# Refining a minibinder against ubiquitin-related modifier 1

The target is ubiquitin-related modifier 1 from Sordariomycetes: MPSDPAASSAASQAAVAPPTSHTAAAAAAAPPPSDKQQTPTLSIVVEFSGGLEMLFSHQTRHQLALPSTDDQGSPANIAFLIDYLCRHTMKDARKDLFVLDGNLRPGILVLINDADWELEGEEEYVIQPGDNILFVSTLHGG

The starting design is a 66-residue helical minibinder: RKEIEERIRRYLIRYLGISESVADRFVSILKNGGSPVSRRLAERLKEIAKNYDPDEFYEALEEIIQ

In silico complex, binder last:
């Protein structure tokens, strides 16, 4: 029981599971930047107003090189962009001012090239090179 | 017409707290009043404004999108 059961159940699996026996798979998965570098990117502009810019370095206009596909290989849509912004662009911990329960917070307007996103398919709109996406918070009480 | 545009612009800034440039952009969109883009934005703005004193704003929105 001393080293063998612990090694086979804890030490062996701990050494195998985290670092070693899946090193080839982990090494293949460890360069996630390769996926981004192998995936074409979309040059887009994202803008924030109505106070949202405070979550994003107090910067109203962001030029992004957005991955053209999500983690599942599907074309990048607005849902992917929202998640990407939360993960990579947001510099404030108050994420719930932007996303609530996995969805864009109610009361935020989204314009895709000046068209309300409802006309373009909302979260499912597939983003195109050169798109301008504007997020405007409207939840300021009068 | 410029009166209506300026009224909408001021309401957008006051109610939405947005920059003058974004407000101008909204007004420009609304002025293309025969398009679905303009009408949908106006509908969205009416929904937002319903929790405020909206009467003059609603009238201006209806007039600008004619």
């Amino acid at each position: 029981m001393p080293s063998d059961p612990a090694a086979s159940s804890a030490a062996s699996q701990a050494a195998v599971a985290p670092p070693t026996s899946h090193t080839a798979a982990a090494a293949a998965a460890a360069p996630p930047p390769s996926d981004k570098q192998q995936t074409p990117t979309l040059s887009i502009v994202v803008e924030f107003s109505g106070g949202l810019e405070m979550l994003f370095s107090h910067q109203t206009r962001h030029q992004l090189a957005l991955p053209s596909t999500d983690d599942q290989g599907s074309p990048a849509n607005i849902a992917f962009l929202i998640d990407y912004l939360c993960r990579h662009t947001m510099k404030d911990a108050r994420k719930d001012l932007f996303v609530l329960d996995g969805n864009l917070r109610p009361g935020i307007l989204v314009l895709i090239n000046d068209a309300d996103w409802e006309l373009e398919g909302e979260e499912e709109y597939v983003i195109q090179p050169g798109d301008n996406i504007l997020f405007v918070s409207t939840l300021h009480g009068g | 017409r410029k009166e209506i545009e300026e009224r909408i612009r001021r309401y957008l800034i006051r109610y939405l707290g947005i920059s003058e440039s974004v407000a101008d952009r909204f007004v420009s969109i609304l002025k293309n009043g025969g398009s679905p883009v303009s009408r949908r934005l106006a509908e969205r703005l009416k929904e937002i404004a319903k929790n405020y004193d909206p009467d003059e704003f609603y009238e201006a929105l209806e007039e600008i999108i004619q």

The site centers on the target's hydrophobic strand residues Leu109, Leu111, Leu134 and Val136, bordered by its acidic Glu47, Asp114, Asp116 and Glu118. The binder covers it mainly with helices 2 and 3. All structures and outcomes here are a model's predictions, not measurements. Each round starts from the best design so far, and its swaps carry forward only where stated.

## Helix 3 and the surrounding contacts

Round 1 combines Leu16→Met/Arg40→Lys/Ile48→Met. Binder Leu16 only grazes the target, Arg40 forms a salt bridge with target Glu118, and Ile48 rests on target Leu109 and Thr138. Predicted affinity rises, and all three swaps are kept. Met16 reaches target Thr138, Lys40 preserves the bridge, and Met48 spreads over target Leu109, Val136 and Ser137. Flexible methionines may follow this surface better, though no swap is tested alone here.

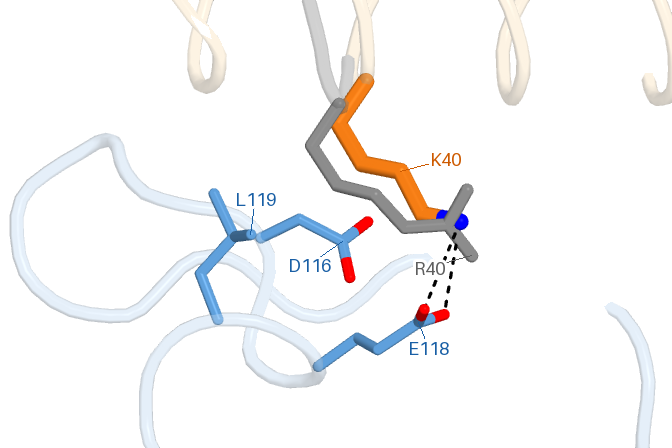
Arg40→Lys, with the old side chain gray, the new one orange, and target Asp116, Glu118 and Leu119 blue. Throughout, dashed lines are the polar contacts of just the one model drawn; the text counts only contacts that most of the models share.

Round 2 tries Arg44→Leu, replacing a residue that lies against target Leu109 and pairs with Asp116 and Glu118. The predicted effect is strongly negative. The binder shifts, Leu44 lands on target Val136 and Thr138, and both of the arginine's salt bridges vanish. Its positive charge probably helps hold helix 3 in place.

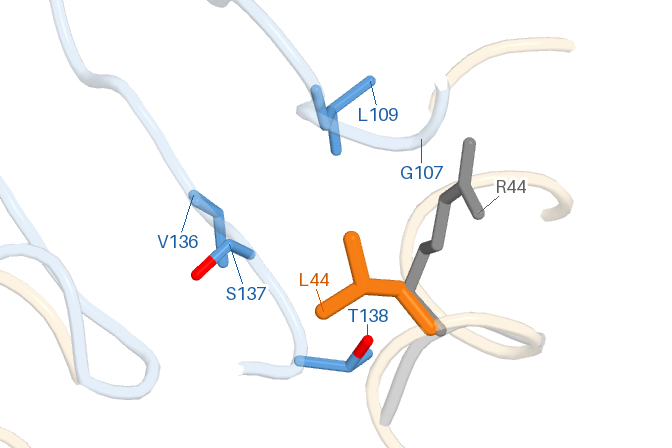
Arg44→Leu near target Leu109, Val136 and Thr138, with the old binder overlaid on the new pose.

Round 3 makes Ile18→Leu/Leu41→Met/Arg44→Leu. Ile18 sits on target Val136, Leu41 skims target Leu109, and Arg44 holds its acidic pair. This design ranks far lower. Met41 reaches target Leu111 and Leu44 stays against target Leu109 and Asp116, while Leu18 loosens. The added packing apparently cannot replace the salt bridges.

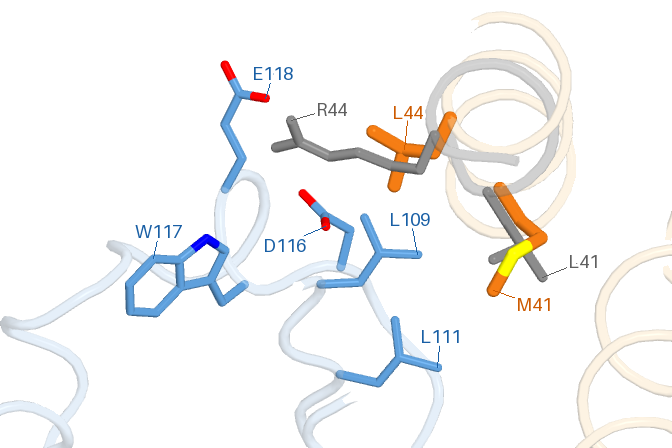
Arg44→Leu and Leu41→Met beside target Leu109, Leu111, Asp116 and Glu118.

Round 4 introduces Gly17→Leu/Ser19→Asn/Val22→Leu/Val37→Trp. Gly17 lies near target Gly50, Ser19 makes a backbone hydrogen bond to target Ser49, Val22 covers target Ser49 and Leu134, and Val37 meets target Ala115. By the model, binding becomes much less likely. No reliable placement emerges, so crowding by the larger side chains is only a guess.

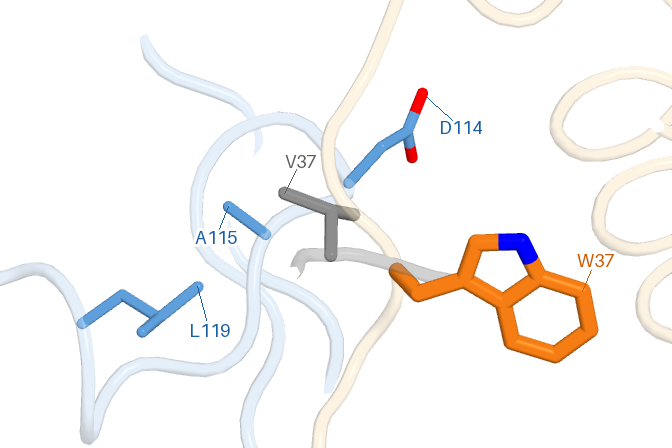
Val37→Trp beside target Asp114, Ala115 and Leu119.

## The hydrophobic center and its acidic rim

Round 5 tests Phe26→Leu/Val37→Ile/Lys40→Ser/Tyr52→Phe. On the target, the phenylalanine covers Leu109, Leu111 and Leu134, the valine meets Ala115, the lysine pairs with Glu118, and the tyrosine hydrogen-bonds to the His140 backbone. Predicted affinity falls. Leu26 makes little contact, Ile37 keeps its partner, Ser40 trades the salt bridge for a hydrogen bond to target Asp116, and Phe52 loses the backbone bond. Several of these losses could contribute.

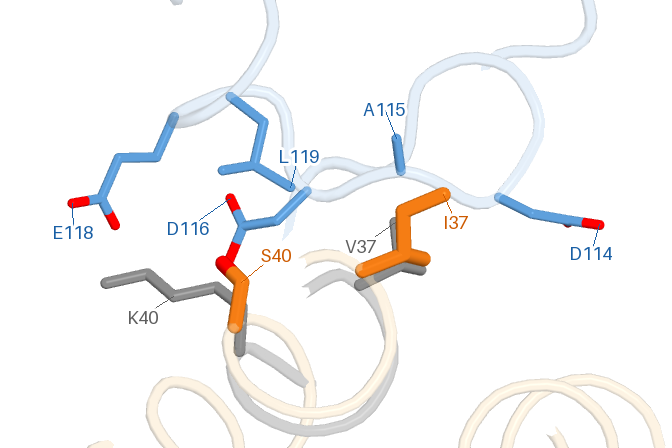
Lys40→Ser and Val37→Ile near target Ala115, Asp116 and Glu118.

Round 6 brings Met16→Gly/Arg25→Met/Phe26→Trp/Lys40→Arg. Arg25 bridges target Glu47 and Asp114 and hydrogen-bonds to Asn132; the others touch the target's Thr138, central leucines and Glu118, respectively. The set is computed to be highly unfavorable, and the binder's position becomes uncertain. Lost charge, a bulky tryptophan and a helix-weakening glycine are all plausible causes.

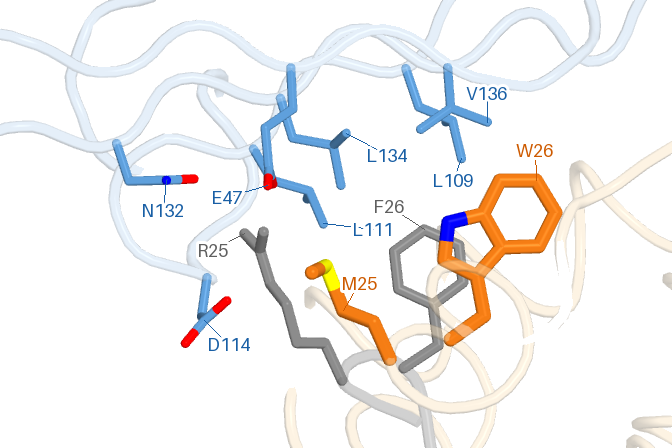
Arg25→Met and Phe26→Trp near target Glu47, Leu111, Asp114 and Leu134.

Round 7 changes that bridging arginine alone, with Arg25→Lys. Predicted affinity is essentially unchanged. Lys25 retains both salt bridges but loses target Asn132, suggesting that charge matters more here than the hydrogen bond.

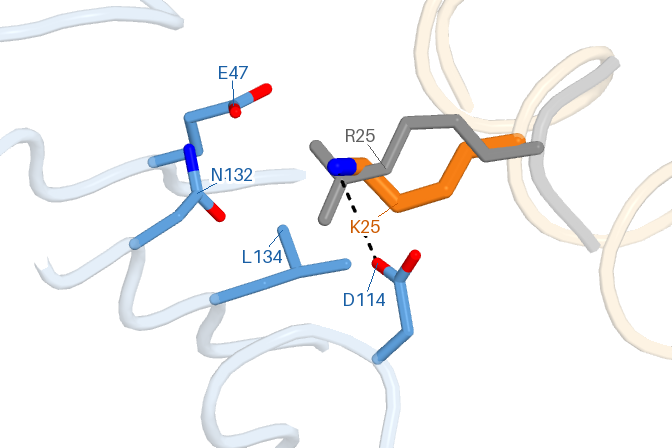
Arg25→Lys beside target Glu47, Asp114 and Asn132.

Round 8 applies Ile18→Leu/Phe26→Leu/Lys40→Ser to residues touching the target's Val136, central leucines and Glu118. The variant ranks lower. Leu18 adds contact with target Ser49, Leu26 sits loosely, and Ser40 again bonds to target Asp116. The swaps shared with round 5, at positions 26 and 40, are the natural suspects, but these rounds cannot separate them.

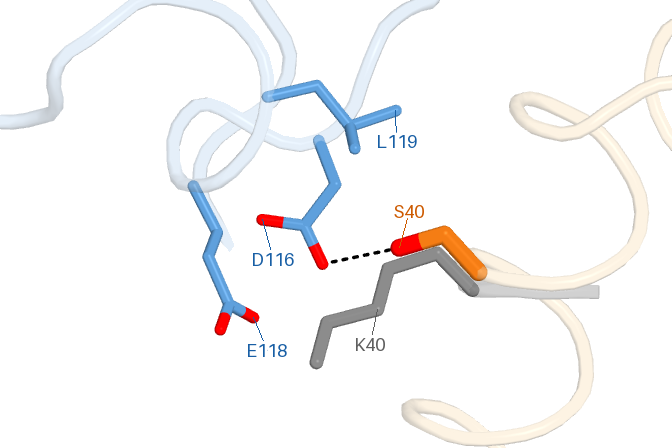
Lys40→Ser beside target Asp116, Glu118 and Leu119.

## The ends of helix 3 and the binder's periphery

In round 9, Ala49→Val alters a binder residue with no lasting target contact. The ranking holds about level. Valine also stays clear of the target, which probably explains the indifference.

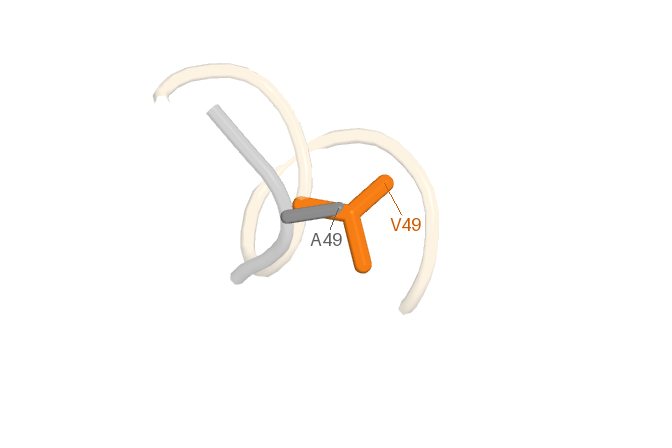
Ala49→Val, with no target residue close enough to draw.

Round 10 makes Met48→Thr, where methionine spans target Leu109, Val136 and Ser137. The predicted effect is negative. Thr48 reaches only target Thr138 and seems too short to cover the hydrophobic patch.

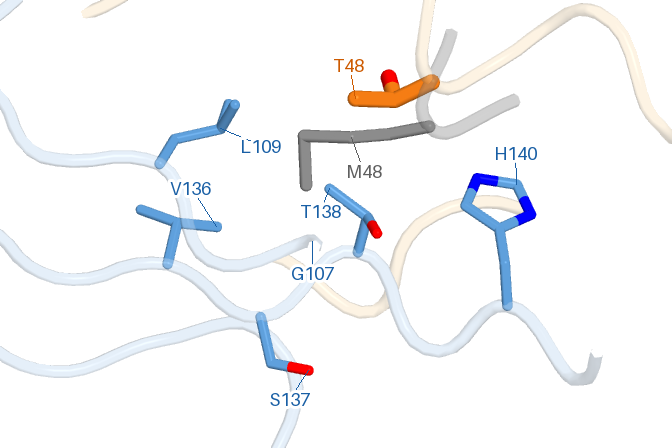
Met48→Thr near target Leu109, Val136, Ser137 and Thr138.

Round 11 combines Arg1→Ser/Ile18→Leu/Pro36→Ile/Ala60→Leu. Binder Arg1 and Ala60 lack steady target contacts, Ile18 rests on target Val136, and Pro36 brushes target Leu119. The design ranks higher and becomes the best so far. Leu18 moves onto target Ser49 and Ile36 settles against target Leu119, while Ser1 and Leu60 remain off the interface. Better hydrophobic coverage at the edge may help, but the credit belongs to the set.

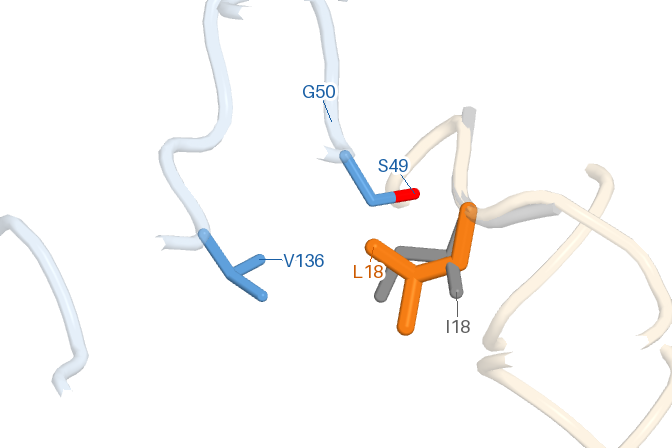
Ile18→Leu beside target Ser49, Gly50 and Val136.

## Across helices 2 and 3

Round 12 tries Arg25→Lys/Lys40→Arg/Met48→Ile. Arg25 pairs with target Glu47 and Asp114, Lys40 with target Glu118, and Met48 now covers target Leu109, Ser137 and Thr138. The model finds binding less likely. Lys25 loses target Glu47 and Asn132, Arg40 keeps its bridge, and Ile48 retains only target Thr138. Thinner contact at positions 25 or 48 may be responsible.

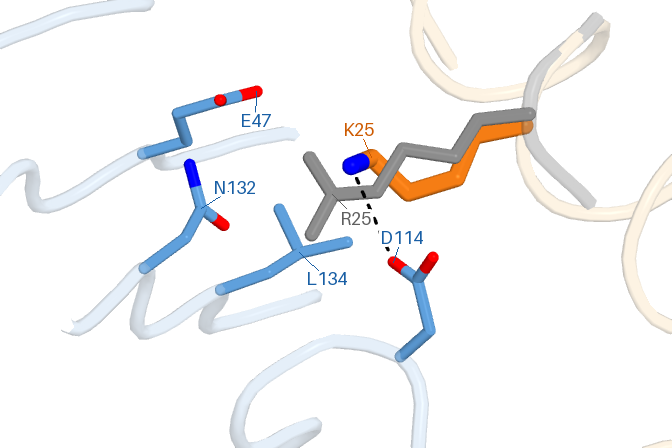
Arg25→Lys near target Glu47, Asp114, Asn132 and Leu134.

Round 13 restores starting residues through Leu18→Ile/Lys40→Arg/Met48→Ile, at positions facing target Ser49, Glu118 and Leu109, respectively. Predicted affinity falls. Ile18 returns to target Val136 and Arg40 preserves the bridge, but Ile48 again reaches only target Thr138. That recurring loss points tentatively to position 48.

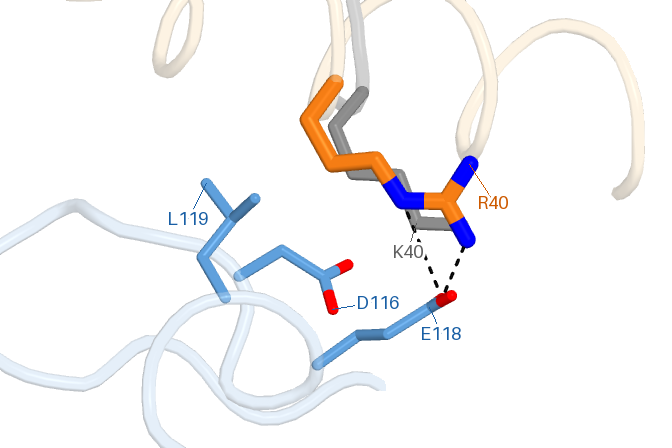
Lys40→Arg beside target Asp116, Glu118 and Leu119.

Round 14 isolates Phe26→Leu, removing the ring that lies on target Leu109, Leu111 and Leu134. The swap is computed to be favorable and is kept. Leu26 makes only glancing contact, but binder Leu41 now rests on target Leu109 and binder Leu18 on target Val136. The smaller residue may let others settle closer. This casts suspicion on Lys40→Ser in rounds 5 and 8, although the surrounding design has since changed.

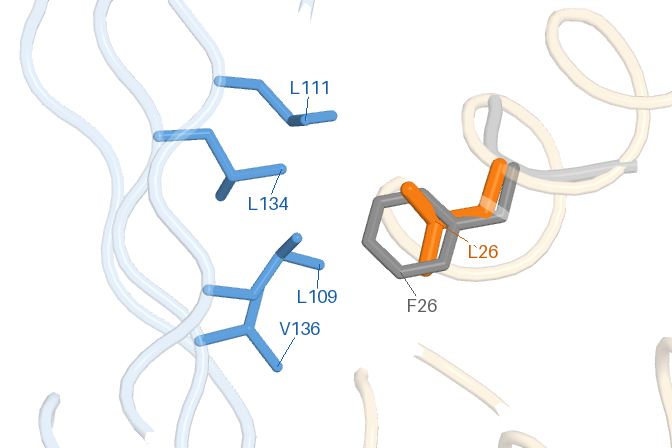
Phe26→Leu over target Leu109, Leu111, Leu134 and Val136.

Round 15 tests Glu6→Lys/Arg25→Lys/Gly34→Thr. Only Arg25 steadily engages the target, at Glu47, Asp114, Asn132 and Leu134. The predicted effect is about neutral. Lys25 keeps target Glu47 and Asn132, and the other new residues make no lasting contact. Lysine again appears to be an adequate substitute.

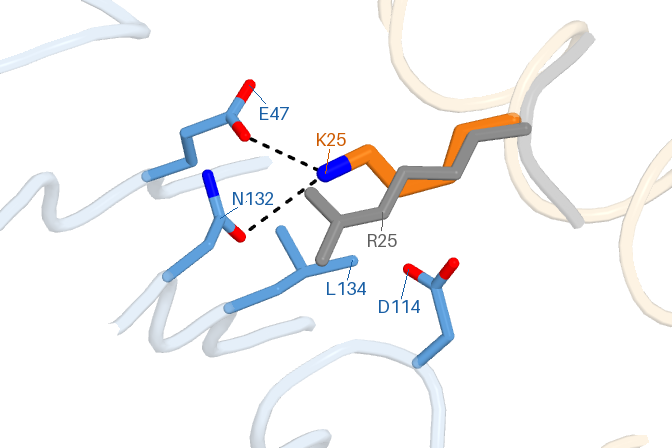
Arg25→Lys with target Glu47, Asp114, Asn132 and Leu134.

Round 16 introduces Val22→Phe/Ile29→Lys/Met48→Phe. Val22 sits on target Ser49 and Leu134, Ile29 on target Asp114, and Met48 on target Leu109 and Val136 through Thr138. Predicted affinity falls steeply, and the model cannot place the binder with confidence. The rigid rings may not fit, though a role for Lys29 cannot be excluded.

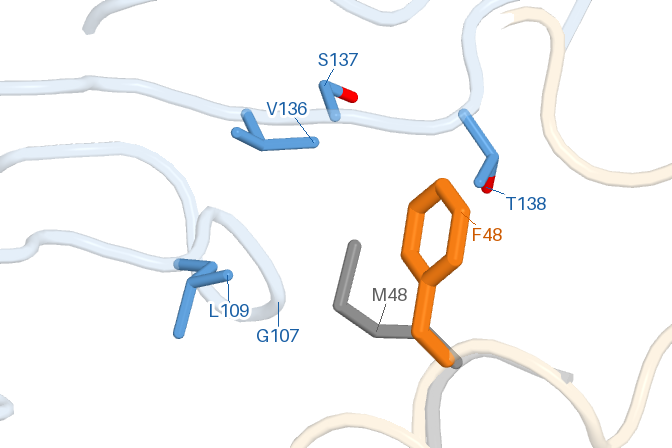
Met48→Phe near target Leu109, Val136 and Thr138, with the variant overlaid on the earlier design's pose.

Round 17 makes Gly17→Ala/Leu26→Val/Arg44→Leu. Gly17 and Leu26 touch the target lightly, while Arg44 bridges target Asp116 and Glu118. The design ranks far lower, with no dependable structure to inspect. Given round 2, losing the arginine is the likeliest cause.

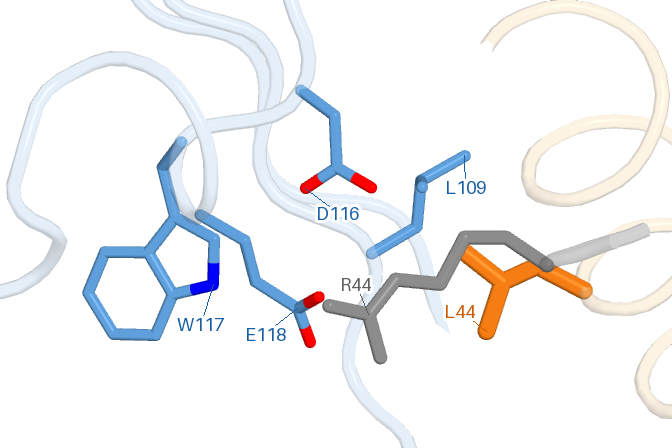
Arg44→Leu near target Leu109, Asp116 and Glu118.

## Around target Leu109

Round 18 tries Leu41→Tyr, where leucine rests on target Leu109. The predicted effect is strongly negative. Tyr41 adds packing on target Leu111 and Asp116 and hydrogen-bonds to the target backbone at Asp114 and Asp116. However, binder Ile36, Val37 and Lys40 lose their packing on target Leu119, Ala115 and Asp116, respectively. The large ring probably makes its contacts by prying away the start of helix 3.

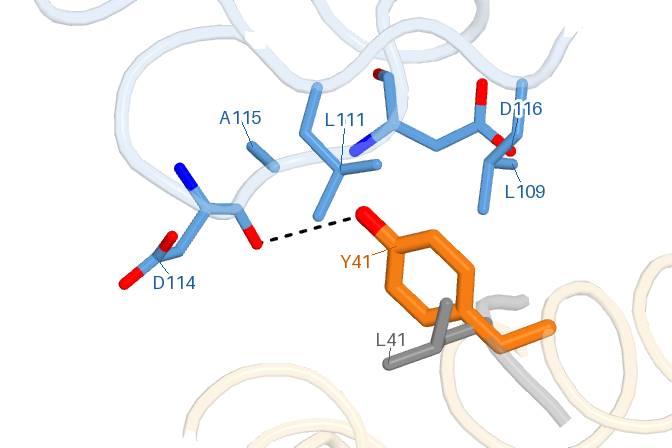
Leu41→Tyr among target Leu109, Leu111, Asp114 and Asp116.

Round 19 isolates Met48→Ile, where methionine covers target Leu109 and Val136 through Thr138. The swap is computed to be unfavorable. Ile48 retains only target Thr138, as threonine did, suggesting that hydrophobicity is insufficient without methionine's unbranched reach.

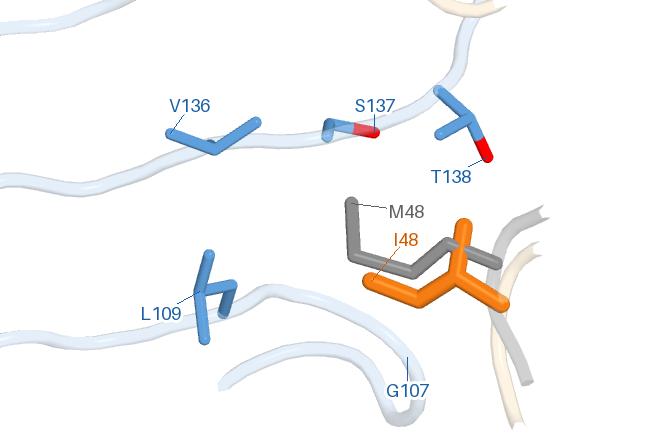
Met48→Ile near target Leu109, Val136, Ser137 and Thr138.

## The whole interface

The best design overall comes from round 14 and ranks far above the start. It carries Arg1→Ser/Leu16→Met/Ile18→Leu/Phe26→Leu/Pro36→Ile/Arg40→Lys/Ile48→Met/Ala60→Leu, and its interface is predicted with confidence.

Its sequence is: SKEIEERIRRYLIRYMGLSESVADRLVSILKNGGSIVSRKLAERLKEMAKNYDPDEFYELLEEIIQ

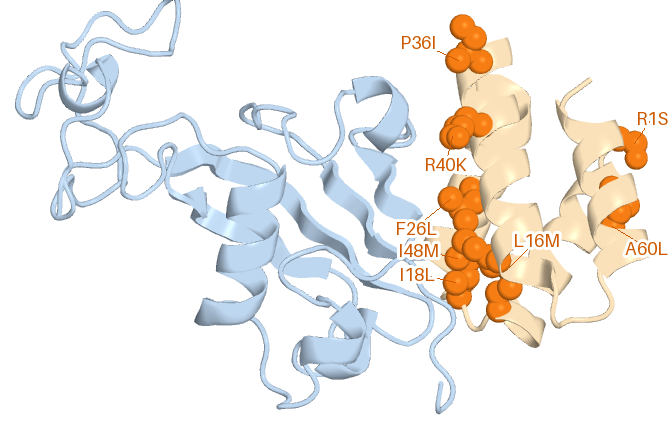
The final complex, with the target pale blue, the binder pale orange, and side chains that differ from the start as orange spheres.

The predictions favor positive binder residues along the target's acidic rim. The clearest case is Arg44, facing target Asp116 and Glu118. Arginine or lysine serves at position 25, near target Glu47 and Asp114. A positive residue at 40 also seems preferred, though it is only tested alongside other swaps.

Over the hydrophobic center, the model favors moderately sized nonpolar side chains: flexible methionine at binder position 48 and leucine at 26 and 41. Binder Met16, Leu18, Val22, Ile29, Ile36 and Val37 complete the packing, although their individual contributions are unresolved.

The predictions argue against replacing the charge at 44 with leucine, using a β-branched residue at 48, or crowding the center with aromatic rings. Positions 26 and 41 suggest a broader lesson: a side chain that touches more of the target can still lower predicted affinity if its neighbors lose contact.